Our target is a negative regulator of sigma-B, a phosphoserine phosphatase from Bacillaceae, and our binder is a nanobody, numbered sequentially along its chain. Every structure and outcome here is a computed prediction, untested by experiment.

The target sequence: MTLSNQSDKKIDIYGYQVPKKSQVICGDRYFWIDTKDYFLCVLSDGLGSGEAAYMASSAVIREIEQSHDEDVQTLMEKCNKALKSTRGAAVAIIKVYYKSREFVYSCVGNLNFYLFYPSDKLIYPLPVMGYLSGKPQRFNTQRYSYVPNSKFLFHSDGVEPRSIKSLLRTSMSLDELVVRVRQNEHLRTDDFTFIAGFLS

The starting design: QVQLQESGGGLVQAGGSLRLSCAGSGRTDSIDTAAWFRQAPGKEREFVSSIEFRLGAAVYRDSVKGRFTIARDNAANAVYLQMNSLKPEDTAVYYCAAYGPGGGYRYWGQGTQVTVSS

The two are predicted to dock like this:
Amino acid sequence: MTLSNQSDKKIDIYGYQVPKKSQVICGDRYFWIDTKDYFLCVLSDGLGSGEAAYMASSAVIREIEQSHDEDVQTLMEKCNKALKSTRGAAVAIIKVYYKSREFVYSCVGNLNFYLFYPSDKLIYPLPVMGYLSGKPQRFNTQRYSYVPNSKFLFHSDGVEPRSIKSLLRTSMSLDELVVRVRQNEHLRTDDFTFIAGFLS
Amino acid sequence: QVQLQESGGGLVQAGGSLRLSCAGSGRTDSIDTAAWFRQAPGKEREFVSSIEFRLGAAVYRDSVKGRFTIARDNAANAVYLQMNSLKPEDTAVYYCAAYGPGGGYRYWGQGTQVTVSS
Repeated sequence: MTLSNQSDKKIDIYGYQVPKKSQVICGDRYFWIDTKDYFLCVLSDGLGSGEAAYMASSAVIREIEQSHDEDVQTLMEKCNKALKSTRGAAVAIIKVYYKSREFVYSCVGNLNFYLFYPSDKLIYPLPVMGYLSGKPQRFNTQRYSYVPNSKFLFHSDGVEPRSIKSLLRTSMSLDELVVRVRQNEHLRTDDFTFIAGFLS
Repeated sequence: QVQLQESGGGLVQAGGSLRLSCAGSGRTDSIDTAAWFRQAPGKEREFVSSIEFRLGAAVYRDSVKGRFTIARDNAANAVYLQMNSLKPEDTAVYYCAAYGPGGGYRYWGQGTQVTVSS
């Protein structure tokens, strides 16, 4: 069963993950859903390591699975509540609205999202320091426009690209971008997670 | 690489029960979550329930909470959806779906029809 027609595709996306070198389980988790109206992606980095980190990031994923039609601010609040019984997690959510060509982003913690316009402009919505654990938390939920042929990279802090703007500018296909980001995988000191995408 | 096969659909009167099964074959060791979606005629496909395999944690759409139960049988490589107290609004084609570390539901079954008559 095909979820979408290739000629109607609004986004091309690739997700990649490998755990921290001393671990078999990854404390980072991500999830995305693509609908006719919007694309949503969540990335979460559970505090600690191993099972505890996985439990925390998994609680975030479960919340998004049932609530993804909500706006980003509401989703961040729900993720915070879902994390109350865990050690907590960094959480970042992007929601892309196809009809208006806008995206909304919110992040608490050391997760990063970059979007590159074909006009050679880089957008980096700032994260809020800290993590979600069910305690009161300030959010910085931001809205931006995008244009056709915008590219993005969404990643955990285990991915340490040297020159994000140059990387996005000079990668002419999603496959090329993915290969170039993965080249640094062997240098990782933490869970290595990224999602790359090209917007139409 | 992974194939999913649903079974257990059918016609049932309101208030009745059905149990859907989703059997997985192929490279299922890469799957960490399975879910049920449903699609009524003329509507968008909607999430019903999921189960995350490592923790056994389940999620339910609000409209089915307390009526539906998702469970995994690891030995049988299968996921079940027990549907109780069925309503005409539950009438849909039910799809099994699954994903692993790559995110997004990548594997889908063919669907099984559930029809709830009043």

The nanobody sits across a helical surface and a neighbouring strand. Its CDR2 covers the target's Y54, M55 and R62, with binder R54 forming a salt bridge to target E51. CDR3 lies along the strand, hydrogen bonding to target Y30 through the backbone and packing against F31. Binder S50, Y99 and Y105 all hydrogen bond to target E65, while D32 in CDR1 pairs with target R29. Each variant is compared with the working design, the best so far.

## Variant 1

T33N, A57E and G104I together are predicted to bind much more weakly, and no reliable pose emerges. In the starting design, binder A57 packs against target R62, while T33 and G104 only graze the surface. Glutamate might seem a natural partner for that arginine, but we cannot separate its effect from the other two.

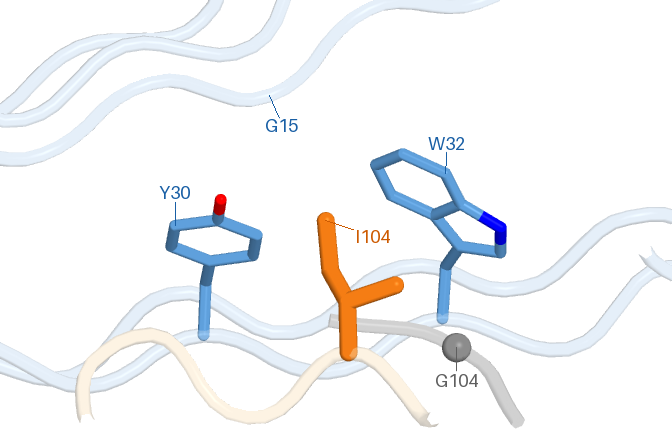
G104I beside target G15, Y30 and W32, with the old side chain gray, the new one orange and target residues blue. Dashes in these pictures mark polar contacts in a single prediction; the text counts only contacts that most of the models share.

## Variant 2

S50A, Y99D and G104D are expected to reduce affinity sharply. The complex cannot be placed with confidence. Two hydroxyls that bonded to target E65 are gone, and aspartate at binder position 99 would put negative charge near that glutamate, a plausible source of trouble.

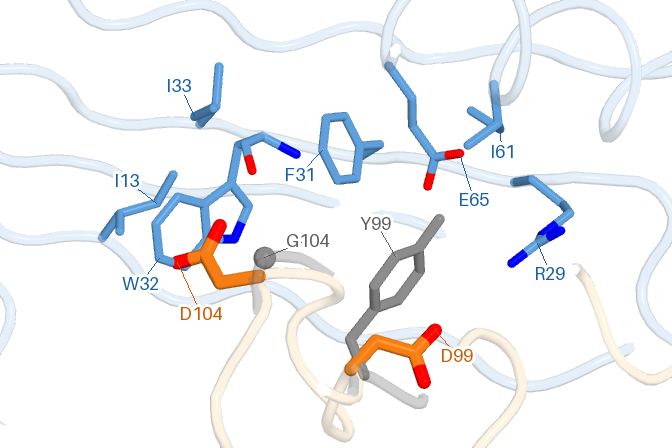
Y99D and G104D, laid onto the earlier pose, near target R29, F31, W32 and E65.

## Variant 3

With T33N and G103P, predicted binding is far weaker, again without a dependable pose. The original residues make only glancing contacts, which explain little. Proline restricts the backbone and lacks an amide hydrogen, so it may distort CDR3, although T33N could also be responsible.

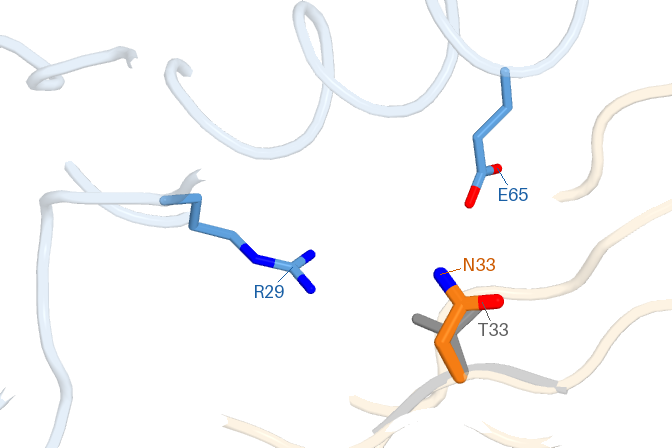
T33N, laid onto the earlier pose, near target R29 and E65.

## Variant 4

Combining R54Y, Y99F and G102R is expected to reduce affinity greatly and leaves the pose uncertain. The substitutions remove the charge that paired with target E51 and a hydroxyl that bonded to target E65. They also replace a glycine whose backbone bonded to target Y30. Any of these might matter.

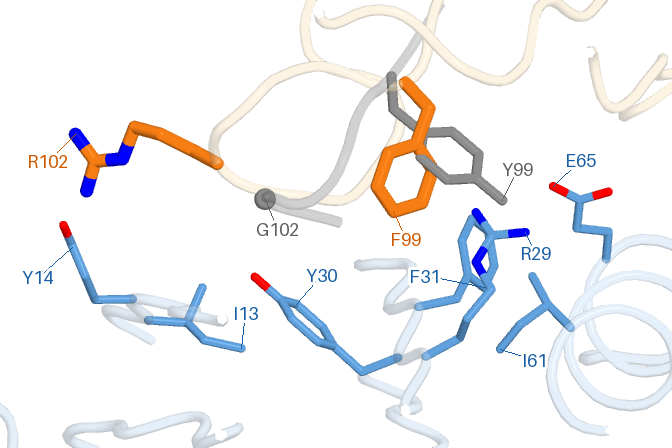
G102R and Y99F, laid onto the earlier pose, near target R29, Y30, F31 and E65.

## Variant 5

A58P with G104Y is predicted to bind more tightly and becomes the working design. Binder P58 just brushes target R62, while Y104 packs against target W32, which the glycine hardly reached. Binder G103 gains a backbone hydrogen bond with W32 as G102 loses its bond to target Y30. Aromatic packing may help, but so might proline stiffening CDR2.

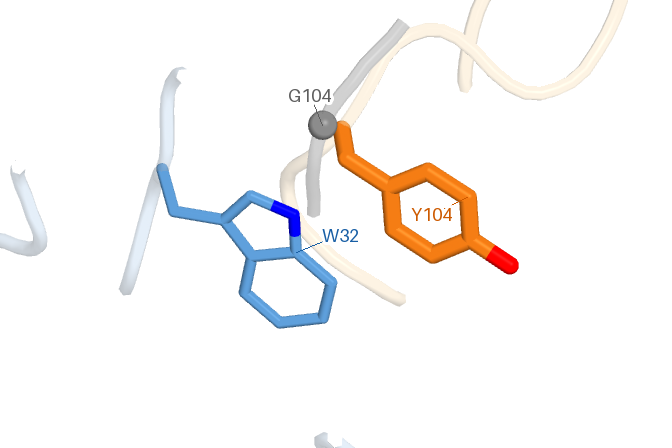
G104Y beside target W32.

## Variant 6

Next come R54Y and Y99R, and the result is predicted to bind far more weakly. Binder Y54 packs against target I25, E51 and Y54, but cannot keep the salt bridge to E51. Binder R99 still packs on target F31 and gains a salt bridge to E65, though it lies near the like-charged R29. Binder G103 also loses its backbone bond with target W32.

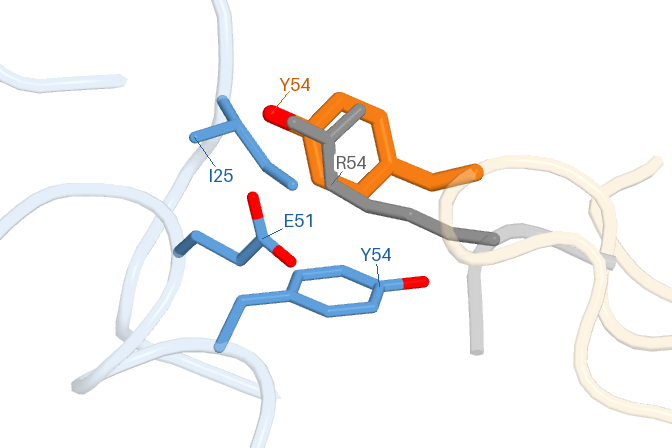
R54Y among target I25, E51 and Y54.

## Variant 7

R54Y and Y99R, now joined by Y104G, are expected to enhance affinity, giving us a new working design that retains P58. Binder positions 54 and 99 make the same contacts as in variant 6. Restoring glycine sacrifices packing on target W32, but binder G103 now bonds to the backbones of both Y30 and W32, and Y105 adds packing on target E65.

Only position 104 distinguishes this variant from the previous one. Alongside these two substitutions, glycine apparently lets CDR3 settle against the strand better than tyrosine does.

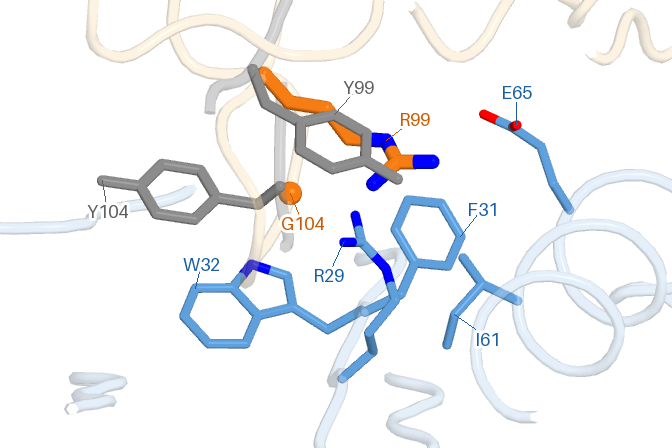
Y99R and Y104G near target R29, F31, W32 and E65.

## Variant 8

A large drop in predicted affinity follows G103P and Y105F, with no trustworthy pose. Proline could disrupt binder G103's backbone pairing with target Y30 and W32. Phenylalanine keeps the ring at binder position 105 but lacks the hydroxyl that bonded to target E65.

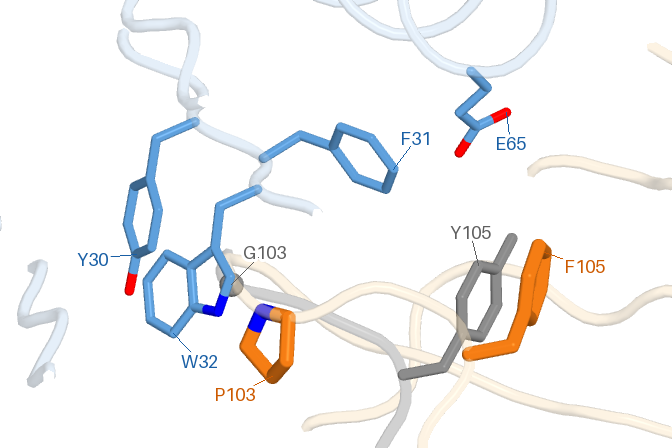
G103P and Y105F near target Y30, F31, W32 and E65.

## Variant 9

The variant carrying E52W, L55M and R99H is predicted to bind much more weakly. Binder W52 packs broadly against target Y54, M55, S58 and R62, and new hydrogen bonds appear elsewhere. However, binder M55 loses leucine's contact with target Y54, H99 has only a hydrogen bond to target E65, and Y105 stops packing there. The added contacts may not compensate for the lost salt bridge.

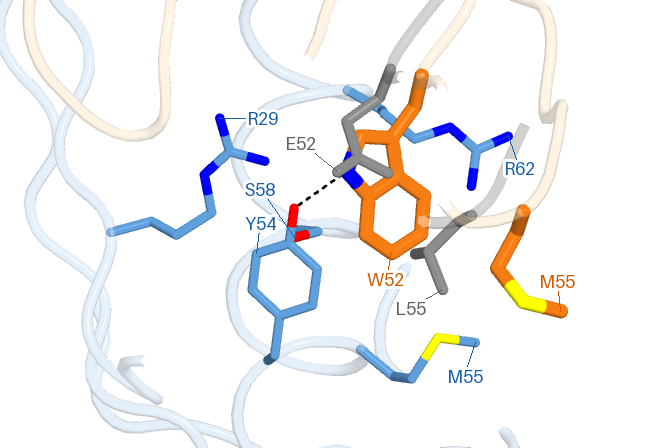
E52W and L55M near target R29, Y54, M55, S58 and R62.

## Variant 10

D32E, S50I and Y105E are expected to reduce affinity substantially, and the pose is unresolved. Binder position 32 keeps its charge, but both hydroxyls at 50 and 105 disappear. Glutamate at 105 also removes the ring from target F31 and would probably repel target E65.

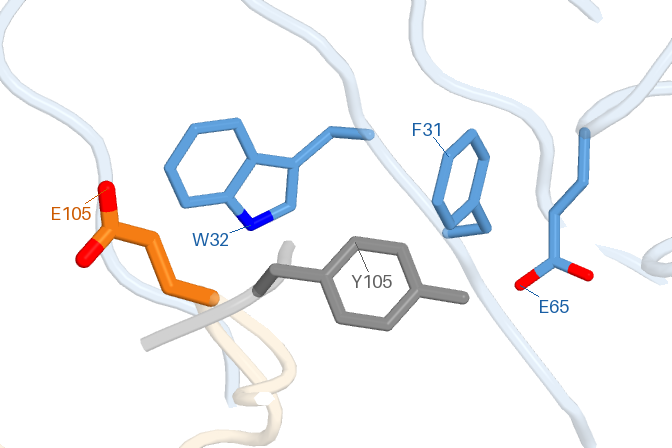
Y105E near target F31, W32 and E65.

## Variant 11

With Y54N and V59Y, the nanobody is predicted to bind far more weakly. Binder Y59 keeps its packing on target R62 and Q66 and adds a bond to R62's backbone. But the small N54 hardly reaches target Y54 and leaves I25 and E51 behind. Binder A57 loses contact with R62, and target R29 switches partners from D32 to E52. The lost packing may outweigh the gains.

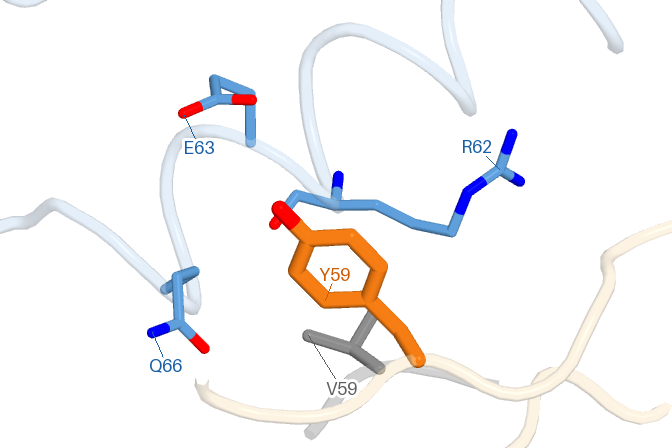
V59Y beside target R62, E63 and Q66.

## Variant 12

Predicted affinity falls steeply with L55V, R99N and G104L, and no convincing pose is found. Valine shortens the side chain that lay on target Y54 and M55, asparagine cannot form a salt bridge with target E65, and leucine adds bulk beside target W32. Their effects cannot be untangled.

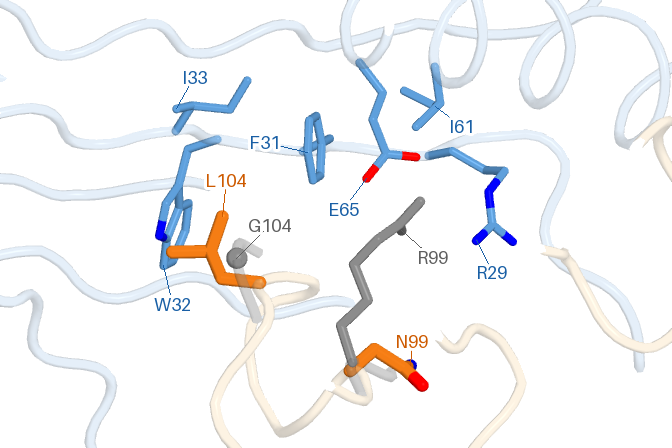
R99N and G104L, laid onto the earlier pose, near target R29, F31, W32 and E65.

## Variant 13

Y54R, L55T and R106K are predicted to bind more tightly, and all three carry forward into the working design. Binder R54 recovers its salt bridge to target E51. The smaller T55 packs only on target M55, and K106 has no steady contact where arginine grazed target L3.

Meanwhile, binder E52 gains salt bridges to target R29 and R62 and a hydrogen bond to S58. Better charge pairing across CDR2 is a plausible explanation, though no single substitution can take the credit.

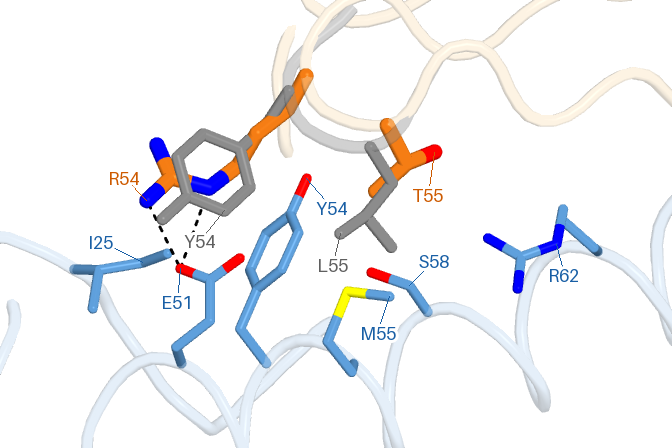
Y54R and L55T near target I25, E51, Y54 and M55.

## Variant 14

G103D and G104T are expected to reduce affinity markedly. Binder T104 packs on target W32 and bonds to its backbone, but D103 loses glycine's backbone bonds with Y30 and W32. Binder P101 and D62 also lose their bonds to target R29 and Q66, respectively. The loop's backbone fit seems worth more than the new side-chain contact.

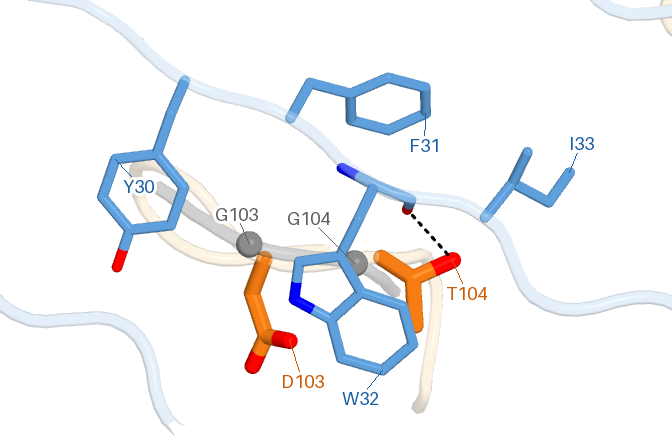
G103D and G104T along target Y30, F31, W32 and I33.

## Variant 15

For E52K, P58K and P101T, predicted binding is much weaker and the pose is in doubt. Lysine at binder position 52 reverses the charge that paired with target R29 and R62, and K58 would add more positive charge near R62. Repulsion is likely, although replacing P101 may also unsettle CDR3.

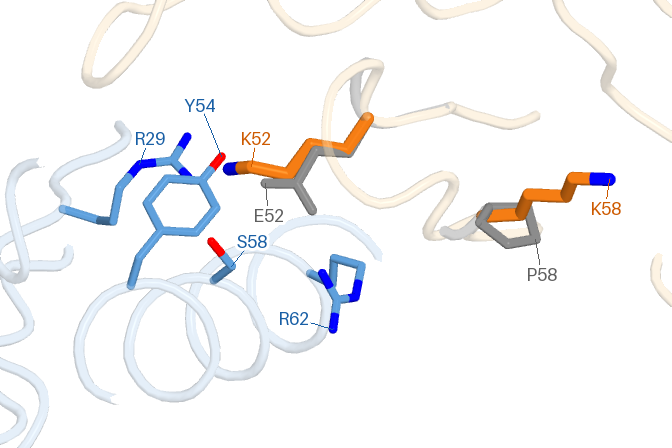
E52K and P58K, laid onto the earlier pose, near target R29, Y54, S58 and R62.

## What this target wants

The best design overall is variant 13: QVQLQESGGGLVQAGGSLRLSCAGSGRTDSIDTAAWFRQAPGKEREFVSSIEFRTGAPVYRDSVKGRFTIARDNAANAVYLQMNSLKPEDTAVYYCAARGPGGGYKYWGQGTQVTVSS

It differs from the start by L55T, A58P, Y99R and R106K, has a confidently modelled interface, and is predicted to bind far more tightly.

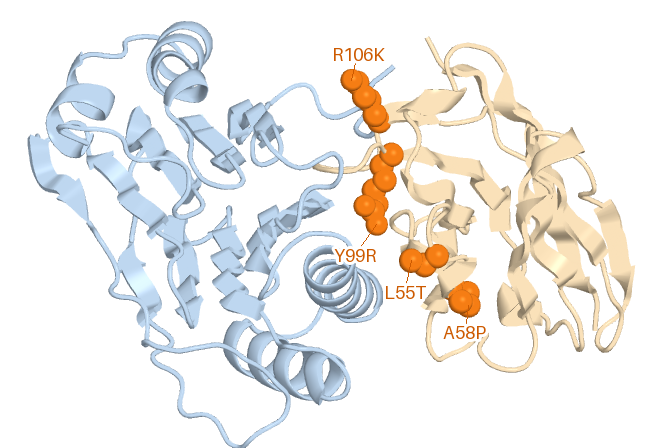
The whole final complex, with the target pale blue, the binder pale orange and side chains that differ from the start as orange spheres.

The predictions favor matched charges: binder D32 facing target R29, E52 between target R29 and R62, and R54 reaching target E51 while packing on I25 and Y54. Around target E65, they favor hydroxyls at binder positions 50 and 105 and arginine at 99, with R99 and Y105 also packing on target F31. Modest side chains at binder positions 55, 57 and 59 cover target M55, R62 and Q66.

In CDR3, they favor glycine at 103 for backbone pairing with target Y30 and W32. Glycine also suits 104 in the arginine-99 setting, although tyrosine there featured in an earlier gain. Because the substitutions came in groups, the cautions are inferences: avoid acids near target E65, positive charge at binder position 52, a short side chain at 54, and added bulk that costs CDR3 its backbone bonds.